Scientist: The chemical problem here is grease. The target, a ligand-binding SRPBCC domain-containing protein from Cytophagales, offers a site built mostly from phenylalanine, leucine, isoleucine and proline, with R34 as a rare charge. A binder has to cover that surface without many polar partners to hold it in register. The candidate is a 79-residue minibinder that lays two helices across the site.
Target sequence: MNFKITTTVSTPFRQVFRLFTKELFIKLSPPFPRLKLLRFDGSNTQDHVAVELDFLLFKQEWESVIVEKKESKEEIYFIDEGIKLPFFLKKWKHKHRIIQKDSKQAEIIDEIEFETPFKPLDILLYPILYFQFAYRKPIYQKVFGKEKTN
Starting binder: SYKFALAFFRILIRLAKILIAKLEERIEELEEDDDDDDDDDDDDLEEDIDDLKKMKKVLKVLQKIEKILIIKVKEEENN

Computed backbone of the complex, before any changes:
């Protein structure tokens, strides 16, 4: 299953990317499940990010590796893929895109691809994951500034 | 906050119950069709039975987390 969430911010794309740090990652965390950061190497190819998720009844580990990074005149992106996933996921791919919109604005795009062990679980998990990434939008705008309207 | 998580899990439990009910209905329909026609749907029936079993396990896990969340919400209200 796939979804995409776009957030427009009032900061140029290279400055946005420079602030894609460990501190931002922690700020983007949803209030539940509770997240403990285990490893954060960065966003370069072969960098790892690992977390522990506390669901109260049990804990799960999630580890991803950056498999691709590209920088161009108007876009920076990096792609992480899950290598150690919670039991409810079989596949995880997250493309982080930061695109220059105009001289003062950028678009932050979260592109998610995931699979679960069986089809009905895909349907159940989709709104959970969508909401967790939609939750990032107000955080991005607080950190980088809201979209300018006339 | 645990109130938000509790409300969210209650919606998930309702959705899981709906998916279980739809699987049960589909299994009944496939068993009925199998009696009337050739056995072309046997693979679909086996998949649906397995999915139902897995969804019931998922529902049990969600309900256990809900019980813990209820306790956590009460603790927040007492603080």
């Amino acid at each position: 299953m796939n979804f995409k969430i776009t957030t427009t911010v009032s900061t140029p794309f290279r400055q946005v990317f420079r602030l894609f740090t460990k501190e931002l990652f922690i700020k983007l965390s949803p209030p539940f499940p509770r997240l403990k950061l285990l490893r954060f190497d960065g966003s370069n190819t072969q960098d790892h990010v690992a977390v522990e998720l506390d669901f109260l009844l049990f804990k799960q580990e999630w580890e991803s590796v950056i498999v691709e990074k590209k920088e161009s005149k108007e876009e920076i992106y990096f792609i992480d893929e899950g290598i150690k996933l919670p039991f409810f996921l079989k596949k995880w791919k997250h493309k982080h895109r930061i695109i220059q919109k105009d001289s003062k604005q950028a678009e932050i795009i979260d592109e998610i691809e995931f699979e679960t062990p069986f089809k009905p679980l895909d349907i159940l998990l989709y709104p959970i994951l969508y909401f967790q990434f939609a939750y990032r939008k107000p955080i991005y705008q607080k950190v980088f500034g809201k979209e300018k309207t006339n | 906050s645990y109130k938000f998580a509790l409300a969210f899990f209650r919606i998930l439990i309702r959705l899981a119950k709906i998916l279980i009910a739809k699987l049960e209905e589909r299994i009944e329909e496939l068993e009925e069709d199998d009696d009337d026609d050739d056995d072309d749907d046997d693979d679909d029936l086996e998949e649906d039975i397995d999915d139902l079993k897995k969804m019931k396990k998922v529902l049990k896990v969600l309900q256990k987390i809900e019980k813990i969340l209820i306790i956590k919400v009460k603790e927040e209200e007492n603080n």

Colleague: Helix 1 of the binder runs along the target's F32, I123, L124, I128 and F131, while helix 2 covers F55 to F58, F118 and P120. Keep in mind that the structures are computed, not measured, and that every verdict on binding is likewise a prediction, drawn from a score of the modelled interface.

Scientist: Step 1 combines F4->W, L12->K, I65->L and I68->L. In the starting binder, F4 lies on the target's F131, L12 on L124 and I128, I65 on L57 and F58, and I68 on L56 and L57. What happens?

Colleague: The modelled interface deteriorates sharply, so the start remains the current lead. W4 finds no steady partner, and K12 keeps I128 but loses L124. L65 trades F58 for F55, L68 holds its contacts, and the binder's L69 gains F32. A likely contributor is lysine's charge, which suits a greasy patch poorly, but the four swaps can't be separated.

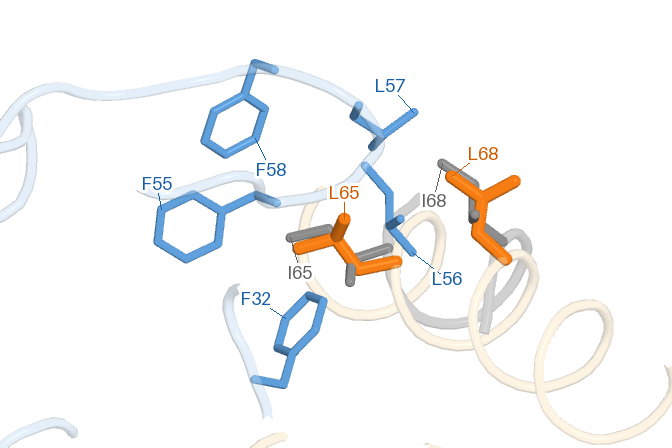
Close-up of I65->L and I68->L with the target's F32, F55, L56, L57 and F58; old side chains are gray, new ones orange and target residues blue. Throughout, dashed lines are the polar contacts of just the one model drawn; only those that persist from model to model count as bonds in the text.

Scientist: Step 2 is a single swap near the start of helix 1, Y2->W. Y2 hydrogen-bonds to the target's R34 and rests on L56. Does a larger aromatic help?

Colleague: No, it is expected to be a weaker binder, and the lead stands. W2 still covers R34 and L56, but the hydrogen bond is gone. Losing that polar link to one of the site's few charged residues probably costs more than the extra ring area returns.

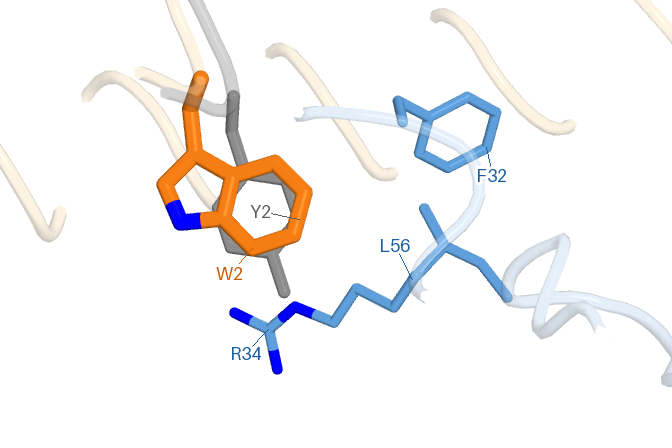
Close-up of Y2->W with the target's F32, R34 and L56.

Scientist: Step 3 moves to helix 2 with K54->G. K54 sits against the target's F118. Is that lysine doing anything useful?

Colleague: It seems to be, because the swap is computed to be unfavorable and is dropped. G54 hardly reaches F118, and the binder's I65 also loses L57. The simplest inference is that glycine has no side chain to lay over the ring, whereas lysine has a long carbon chain.

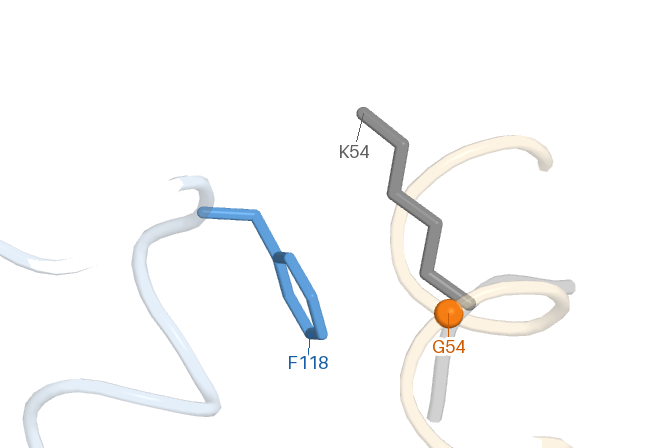
Close-up of K54->G with the target's F118.

Scientist: Step 4 joins F4->M, L19->Q, D51->L and L62->A. F4 touches the target's F131, L19 touches I123 and L124, D51 touches P120, and L62 only grazes L124.

Colleague: The modelled interface deteriorates, and the binder settles in a different pose. There, M4 and A62 have no steady contact. Q19's side chain hydrogen-bonds to the backbone of the target's I128 and lies near I128 and F131, while L51 meets P127, Y130 and F131. Polar glutamine is a doubtful replacement for leucine on a greasy surface, though the blame can't be assigned within the group. The lead is unchanged.

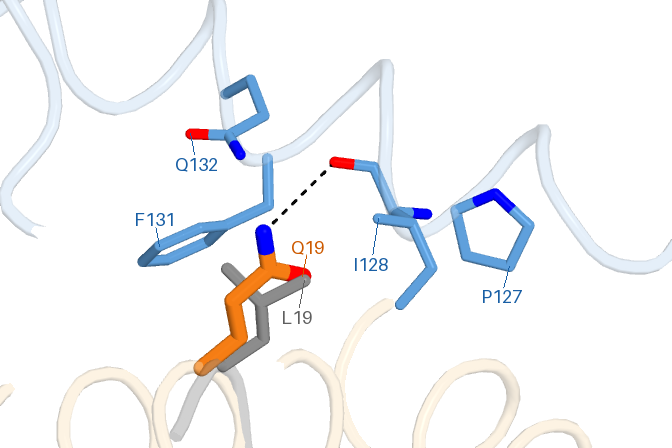
Close-up of L19->Q, the old binder laid onto the new pose, with the target's P127, I128, F131 and Q132.

Scientist: Step 5 returns to the middle of helix 1 with L12->W alone. L12 packs against the target's L124 and I128. Would more surface there pay off?

Colleague: The prediction hardly moves, so the swap isn't carried forward. W12 keeps both contacts and adds L125. Tryptophan is also largely hydrophobic, which may be why it is tolerated, but its added reach brings no computed benefit.

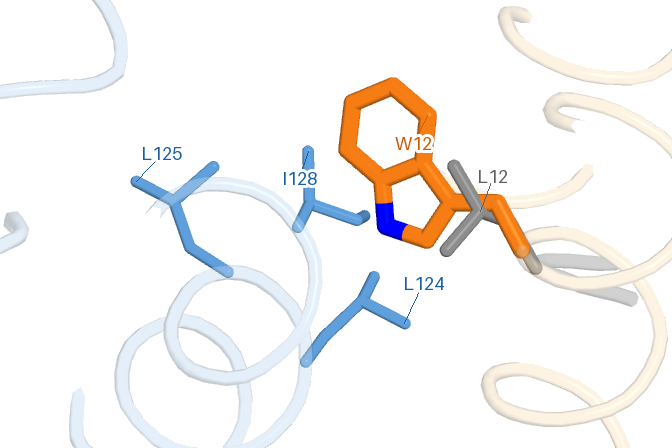
Close-up of L12->W with the target's L124, L125 and I128.

Scientist: Step 6 trims helix 2 with I65->V. I65 covers the target's L57 and F58.

Colleague: This one comes out level with the lead, which stays in place. V65 holds L57 and lets go of F58. Valine is only slightly smaller than isoleucine and just as greasy, so a small effect is reasonable.

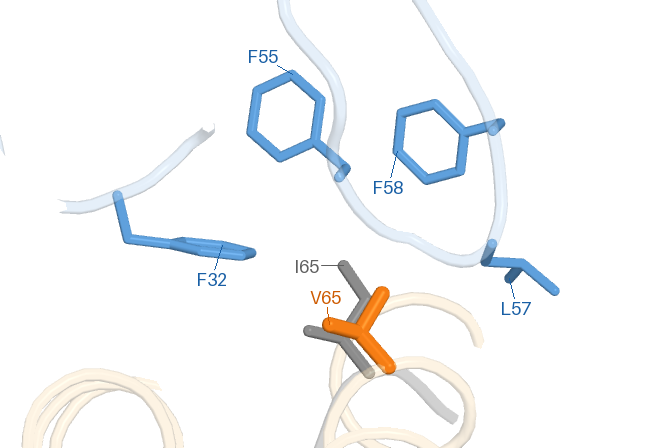
Close-up of I65->V with the target's F32, F55, L57 and F58.

Scientist: Step 7 groups S1->D, F8->I, L19->Y and K64->L. S1 brushes the target's P31, F8 sits on I128, L19 on I123 and L124, and K64 on L57.

Colleague: The group is computed to be strongly unfavorable and is set aside. The model can't place this variant reliably, so there are no new contacts to interpret. Isoleucine gives up the aromatic ring of F8 and tyrosine brings a polar hydroxyl to position 19; either could hurt, but nothing here isolates them.

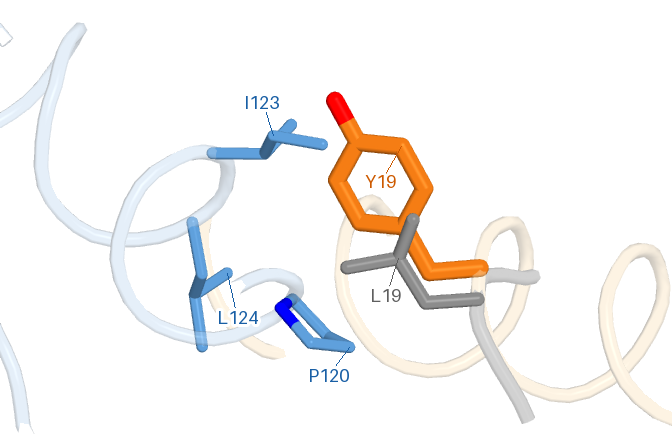
Close-up of L19->Y with the target's P120, I123 and L124.

Scientist: Step 8 goes back to position 12, this time with L12->A. The leucine touches the target's L124 and I128, and alanine is much smaller.

Colleague: The modelled interface improves, and the A12 binder becomes the current lead. Oddly, A12 only grazes L124 and I128, so the direct contacts don't explain the gain. What can be said is that a large side chain isn't required at this position.

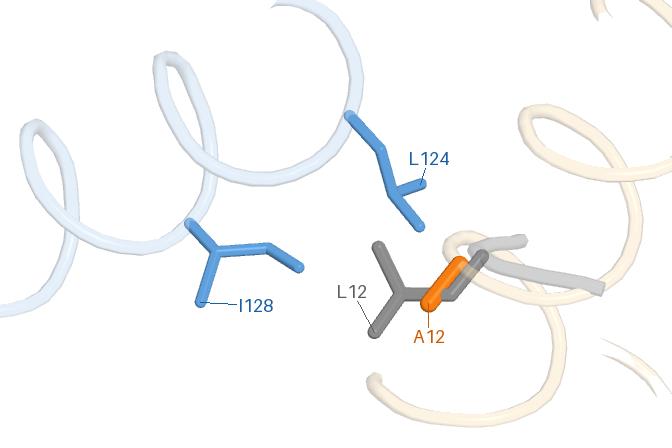
Close-up of L12->A with the target's L124 and I128.

Scientist: Step 9 starts from that A12 lead and applies A5->K, F8->I, L19->V and M55->P. In this lead, A5 lies on the target's F32, F8 on I128 and F131, L19 on I123 and L124, and M55 on F118 and P120.

Colleague: A much weaker binder is expected, and the A12 lead holds. No trustworthy placement emerges, so the contacts can't be compared. Proline within a helix is a plausible culprit, since it disrupts regular helical hydrogen bonding, but three other swaps accompany it.

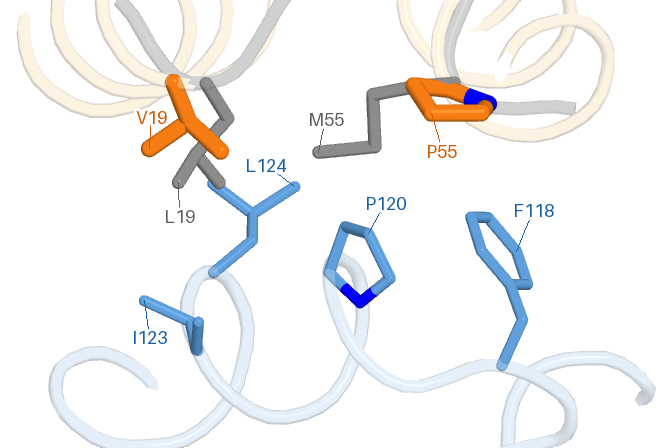
Close-up of L19->V and M55->P, the variant laid onto the earlier design's pose, with the target's F118, P120, I123 and L124.

Scientist: Step 10 tests position 5 by itself with A5->R. A5 is a small residue resting on the target's F32.

Colleague: The interface is predicted to be far worse, and the swap is rejected. R5 has no steady contact with the target, and the binder's I65 loses F58 as well. Replacing a small, neutral side chain with a long, charged one probably disturbs the fit beside F32.

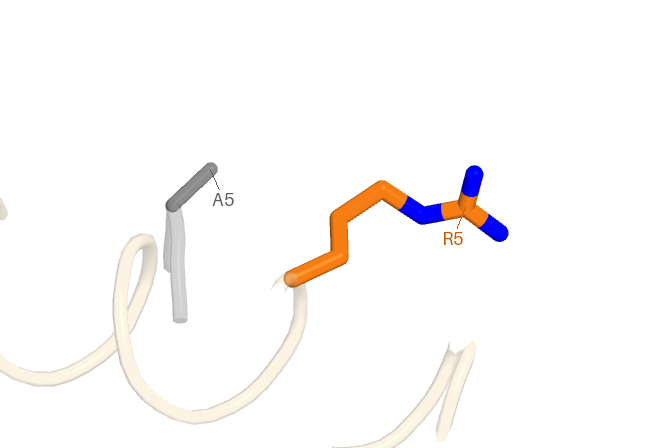
Close-up of A5->R, the old binder laid onto the new pose, with no target residue close enough to be drawn.

Scientist: Step 11 takes A12->V, L23->K, V58->Y and K64->I together. A12 grazes the target's L124 and I128, L23 grazes P120, V58 packs on L121, and K64 on L57.

Colleague: Again the modelled interface deteriorates sharply, leaving the A12 lead in front. The pose is too uncertain to read contacts from. Y58 is much bulkier than valine and K23 adds a charge near proline, so either might contribute; the result doesn't say which.

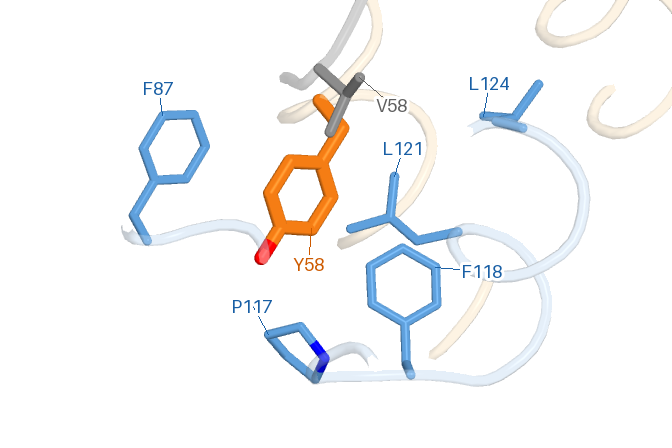
Close-up of V58->Y with the target's F87, P117, F118, L121 and L124.

Scientist: Step 12 combines Y2->W, F9->V, L19->I and I68->K. In the current lead, Y2 barely reaches the target's R34 and L56, F9 covers F32, L19 covers I123 and L124, and I68 covers L56 and L57. The tryptophan has been tried before, on the starting binder.

Colleague: Here the combination is expected to be a stronger binder, and all four swaps join A12 in the new current lead. W2 now packs on R34 and L56, while V9, I19 and K68 keep the contacts of the residues they replace. Elsewhere in the binder, F4 gains Y135, F8 gains Q132 and L15 gains P127, though I65 loses F58. One inference is that W2 costs less in this setting because Y2 had no hydrogen bond left to lose. Still, no single swap earns the credit.

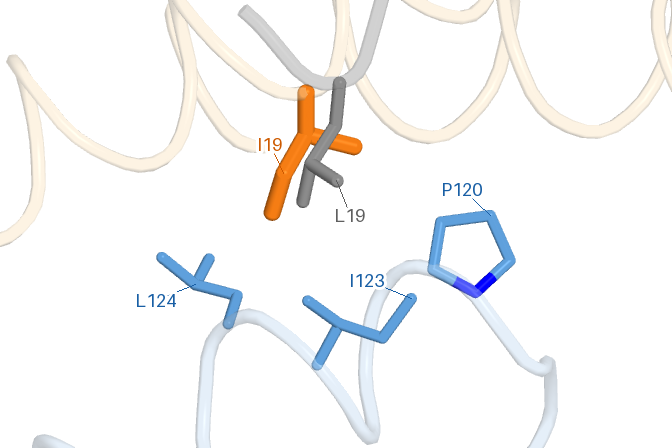
Close-up of L19->I with the target's P120, I123 and L124.

Scientist: Step 13 isolates one of those positions with K68->A. K68 lies along the target's L56 and L57. Does the lysine matter?

Colleague: Not much, by this prediction: the result is about even, and K68 stays in the lead. A68 still touches L56 and L57. Nearby, the binder's K64 loses L57, and I65 exchanges L57 for F58. The charge of K68 therefore looks dispensable here, as does most of its length.

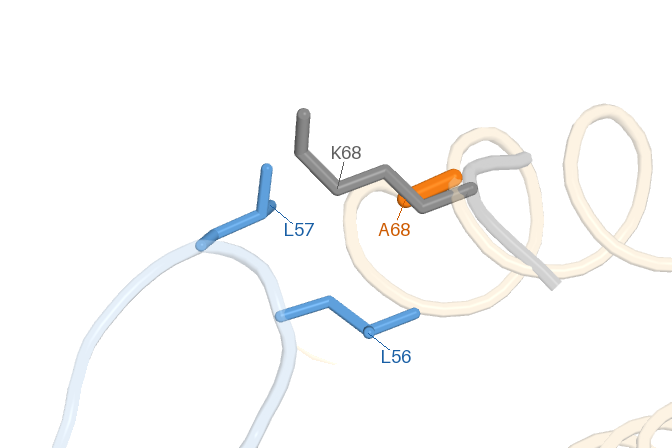
Close-up of K68->A with the target's L56 and L57.

Scientist: Step 14 enlarges a helix 2 residue, V61->L. V61 packs on the target's F58.

Colleague: The computed interface is essentially unchanged, so the lead keeps V61. L61 holds F58 and adds F87, while the binder's I65 loses L57. A slightly larger greasy side chain fits, but the gain and the loss may offset each other.

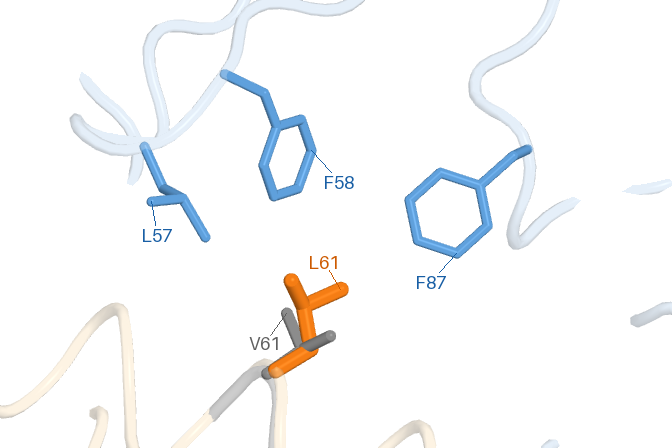
Close-up of V61->L with the target's L57, F58 and F87.

Scientist: Step 15 brings L23->V, I65->M, K68->F and L69->G. L23 rests on the target's P120, I65 on F32, F55 and L57, K68 on L56 and L57, and L69 on F32 and L56.

Colleague: This is computed to be far less favorable than the lead, which survives. M65 and F68 keep their predecessors' contacts, but V23 barely meets P120 and G69 barely meets L56. The binder's I19 gains P120 and M55 gains L124; against that, F4 loses Y135, L15 loses P127 and K72 loses L56. Lost side-chain bulk at 23 and 69 is a reasonable suspect, not a proven one.

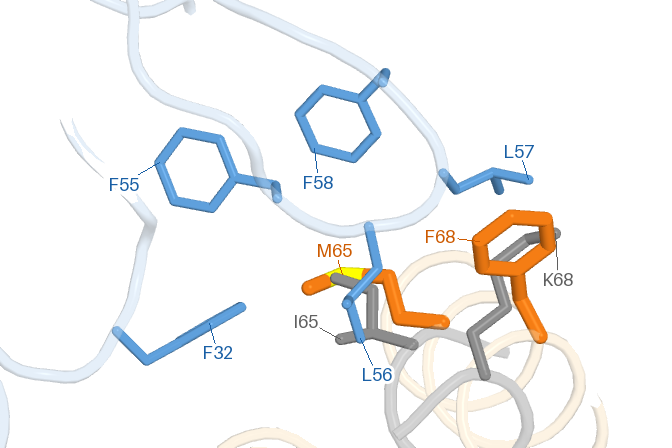
Close-up of I65->M and K68->F with the target's F32, F55, L56, L57 and F58.

Scientist: Step 16 joins D51->Y, L62->D, K64->N and K68->R. D51 touches the target's P120, L62 just grazes L124, K64 touches L57, and K68 touches L56 and L57.

Colleague: The prediction falls a long way, and none of the four is kept. With no dependable pose, the new contacts are unknown. D62 would place a negative charge close to greasy L124, which may hurt, but the group hides each swap's share.

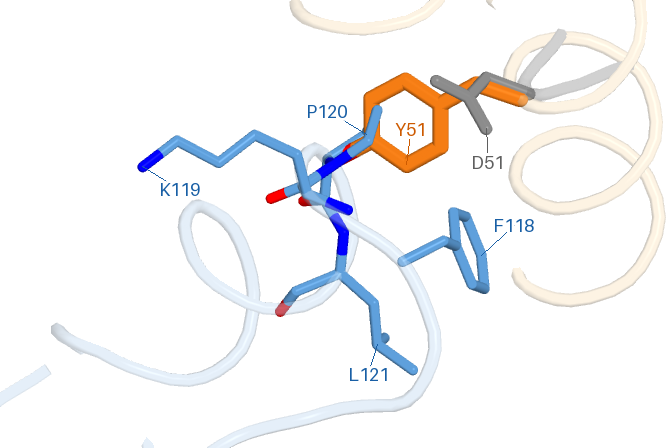
Close-up of D51->Y, the variant laid onto the earlier design's pose, with the target's F118, K119, P120 and L121.

Scientist: Step 17 is the lone swap L23->I, near the end of helix 1. L23 packs on the target's P120.

Colleague: It makes no real difference to the modelled interface, and L23 stays. I23 keeps P120. Leucine and isoleucine have the same number of carbons and similar greasiness, which fits the flat result.

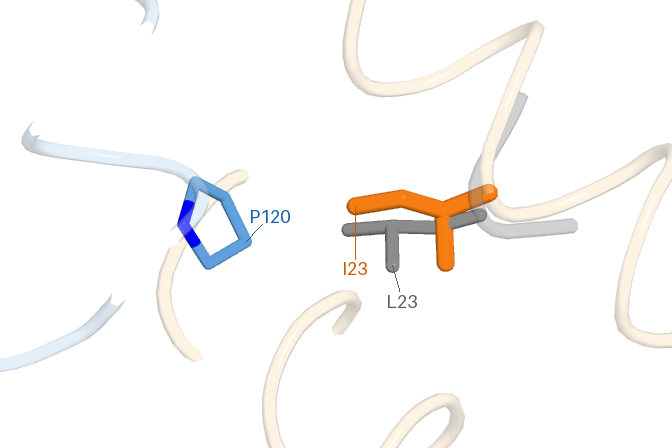
Close-up of L23->I with the target's P120.

Scientist: Step 18 puts V9->L, A12->T, D42->E and V61->L together. V9 covers the target's F32, A12 covers I128, V61 covers F58, and D42 touches nothing on the target.

Colleague: The outcome is roughly level, so the lead isn't replaced. L9 loses its steady contact, T12 keeps I128, E42 remains clear of the target, and L61 covers F58 and F87. The binder's W2 gains F32 and I65 gains F58, while L15 loses P127. These are mostly modest changes in size, and any individual effects could be cancelling out.

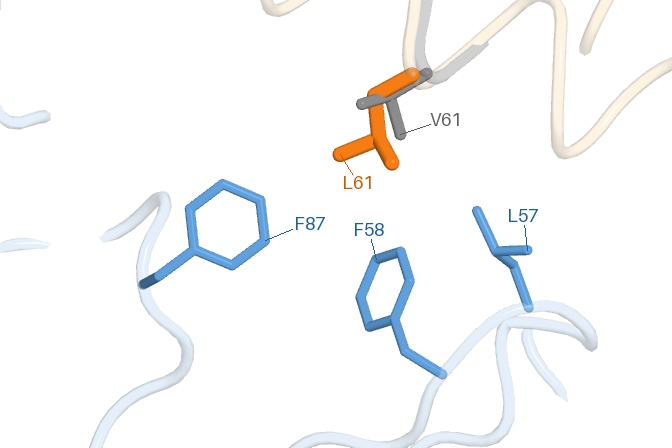
Close-up of V61->L with the target's L57, F58 and F87.

Scientist: Which design finishes as the overall best, then?

Colleague: The one from step 12, carrying Y2->W, F9->V, L12->A, L19->I and I68->K. It is predicted to be a far stronger binder than the start, with a confidently modelled interface; whether it binds in reality is unknown.
Final binder: SWKFALAFVRIAIRLAKIIIAKLEERIEELEEDDDDDDDDDDDDLEEDIDDLKKMKKVLKVLQKIEKKLIIKVKEEENN

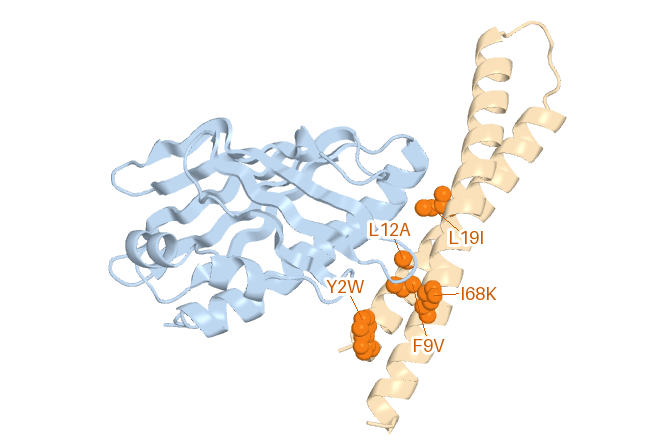
The whole final complex, with the target pale blue, the binder pale orange and the side chains that differ from the start shown as orange spheres.

Scientist: So what does this target want from a binder?

Colleague: The predictions favor two helices that cover its greasy surface with well-fitted, mostly hydrophobic side chains. On helix 1, F4 and F8 supply aromatic rings around the target's F131, and every group that replaces either one fares worse, though never in isolation. Position 5 wants something small: arginine alone is badly unfavorable. Position 12 does best with alanine, even though tryptophan matches leucine there. Position 19 favors leucine or isoleucine over the target's I123 and L124, while groups with glutamine, tyrosine or valine there do worse. At 23, leucine and isoleucine are interchangeable on P120.

Scientist: And helix 2?

Colleague: K54 should keep a side chain over the target's F118, since glycine alone weakens the prediction. Positions 61 and 65 want greasy residues facing F58 and L57, with some freedom between valine and leucine at 61, and between isoleucine and valine at 65. Position 68 accepts lysine or alanine along L56 and L57. Keeping K64, M55 and L69 is the cautious choice, because the groups that change them all do badly, but their separate effects are untested. Position 2 depends on its surroundings: tyrosine is better in the starting binder, while tryptophan belongs to the winning combination.

Scientist: What should be avoided?

Colleague: Above all, a long charged residue at position 5. Proline inside a helix, and new charges at 12, 23 or 62, are also poor bets, though those warnings come only from grouped swaps. Nor is more contact always better: alanine at 12 touches less than leucine, yet the prediction improves.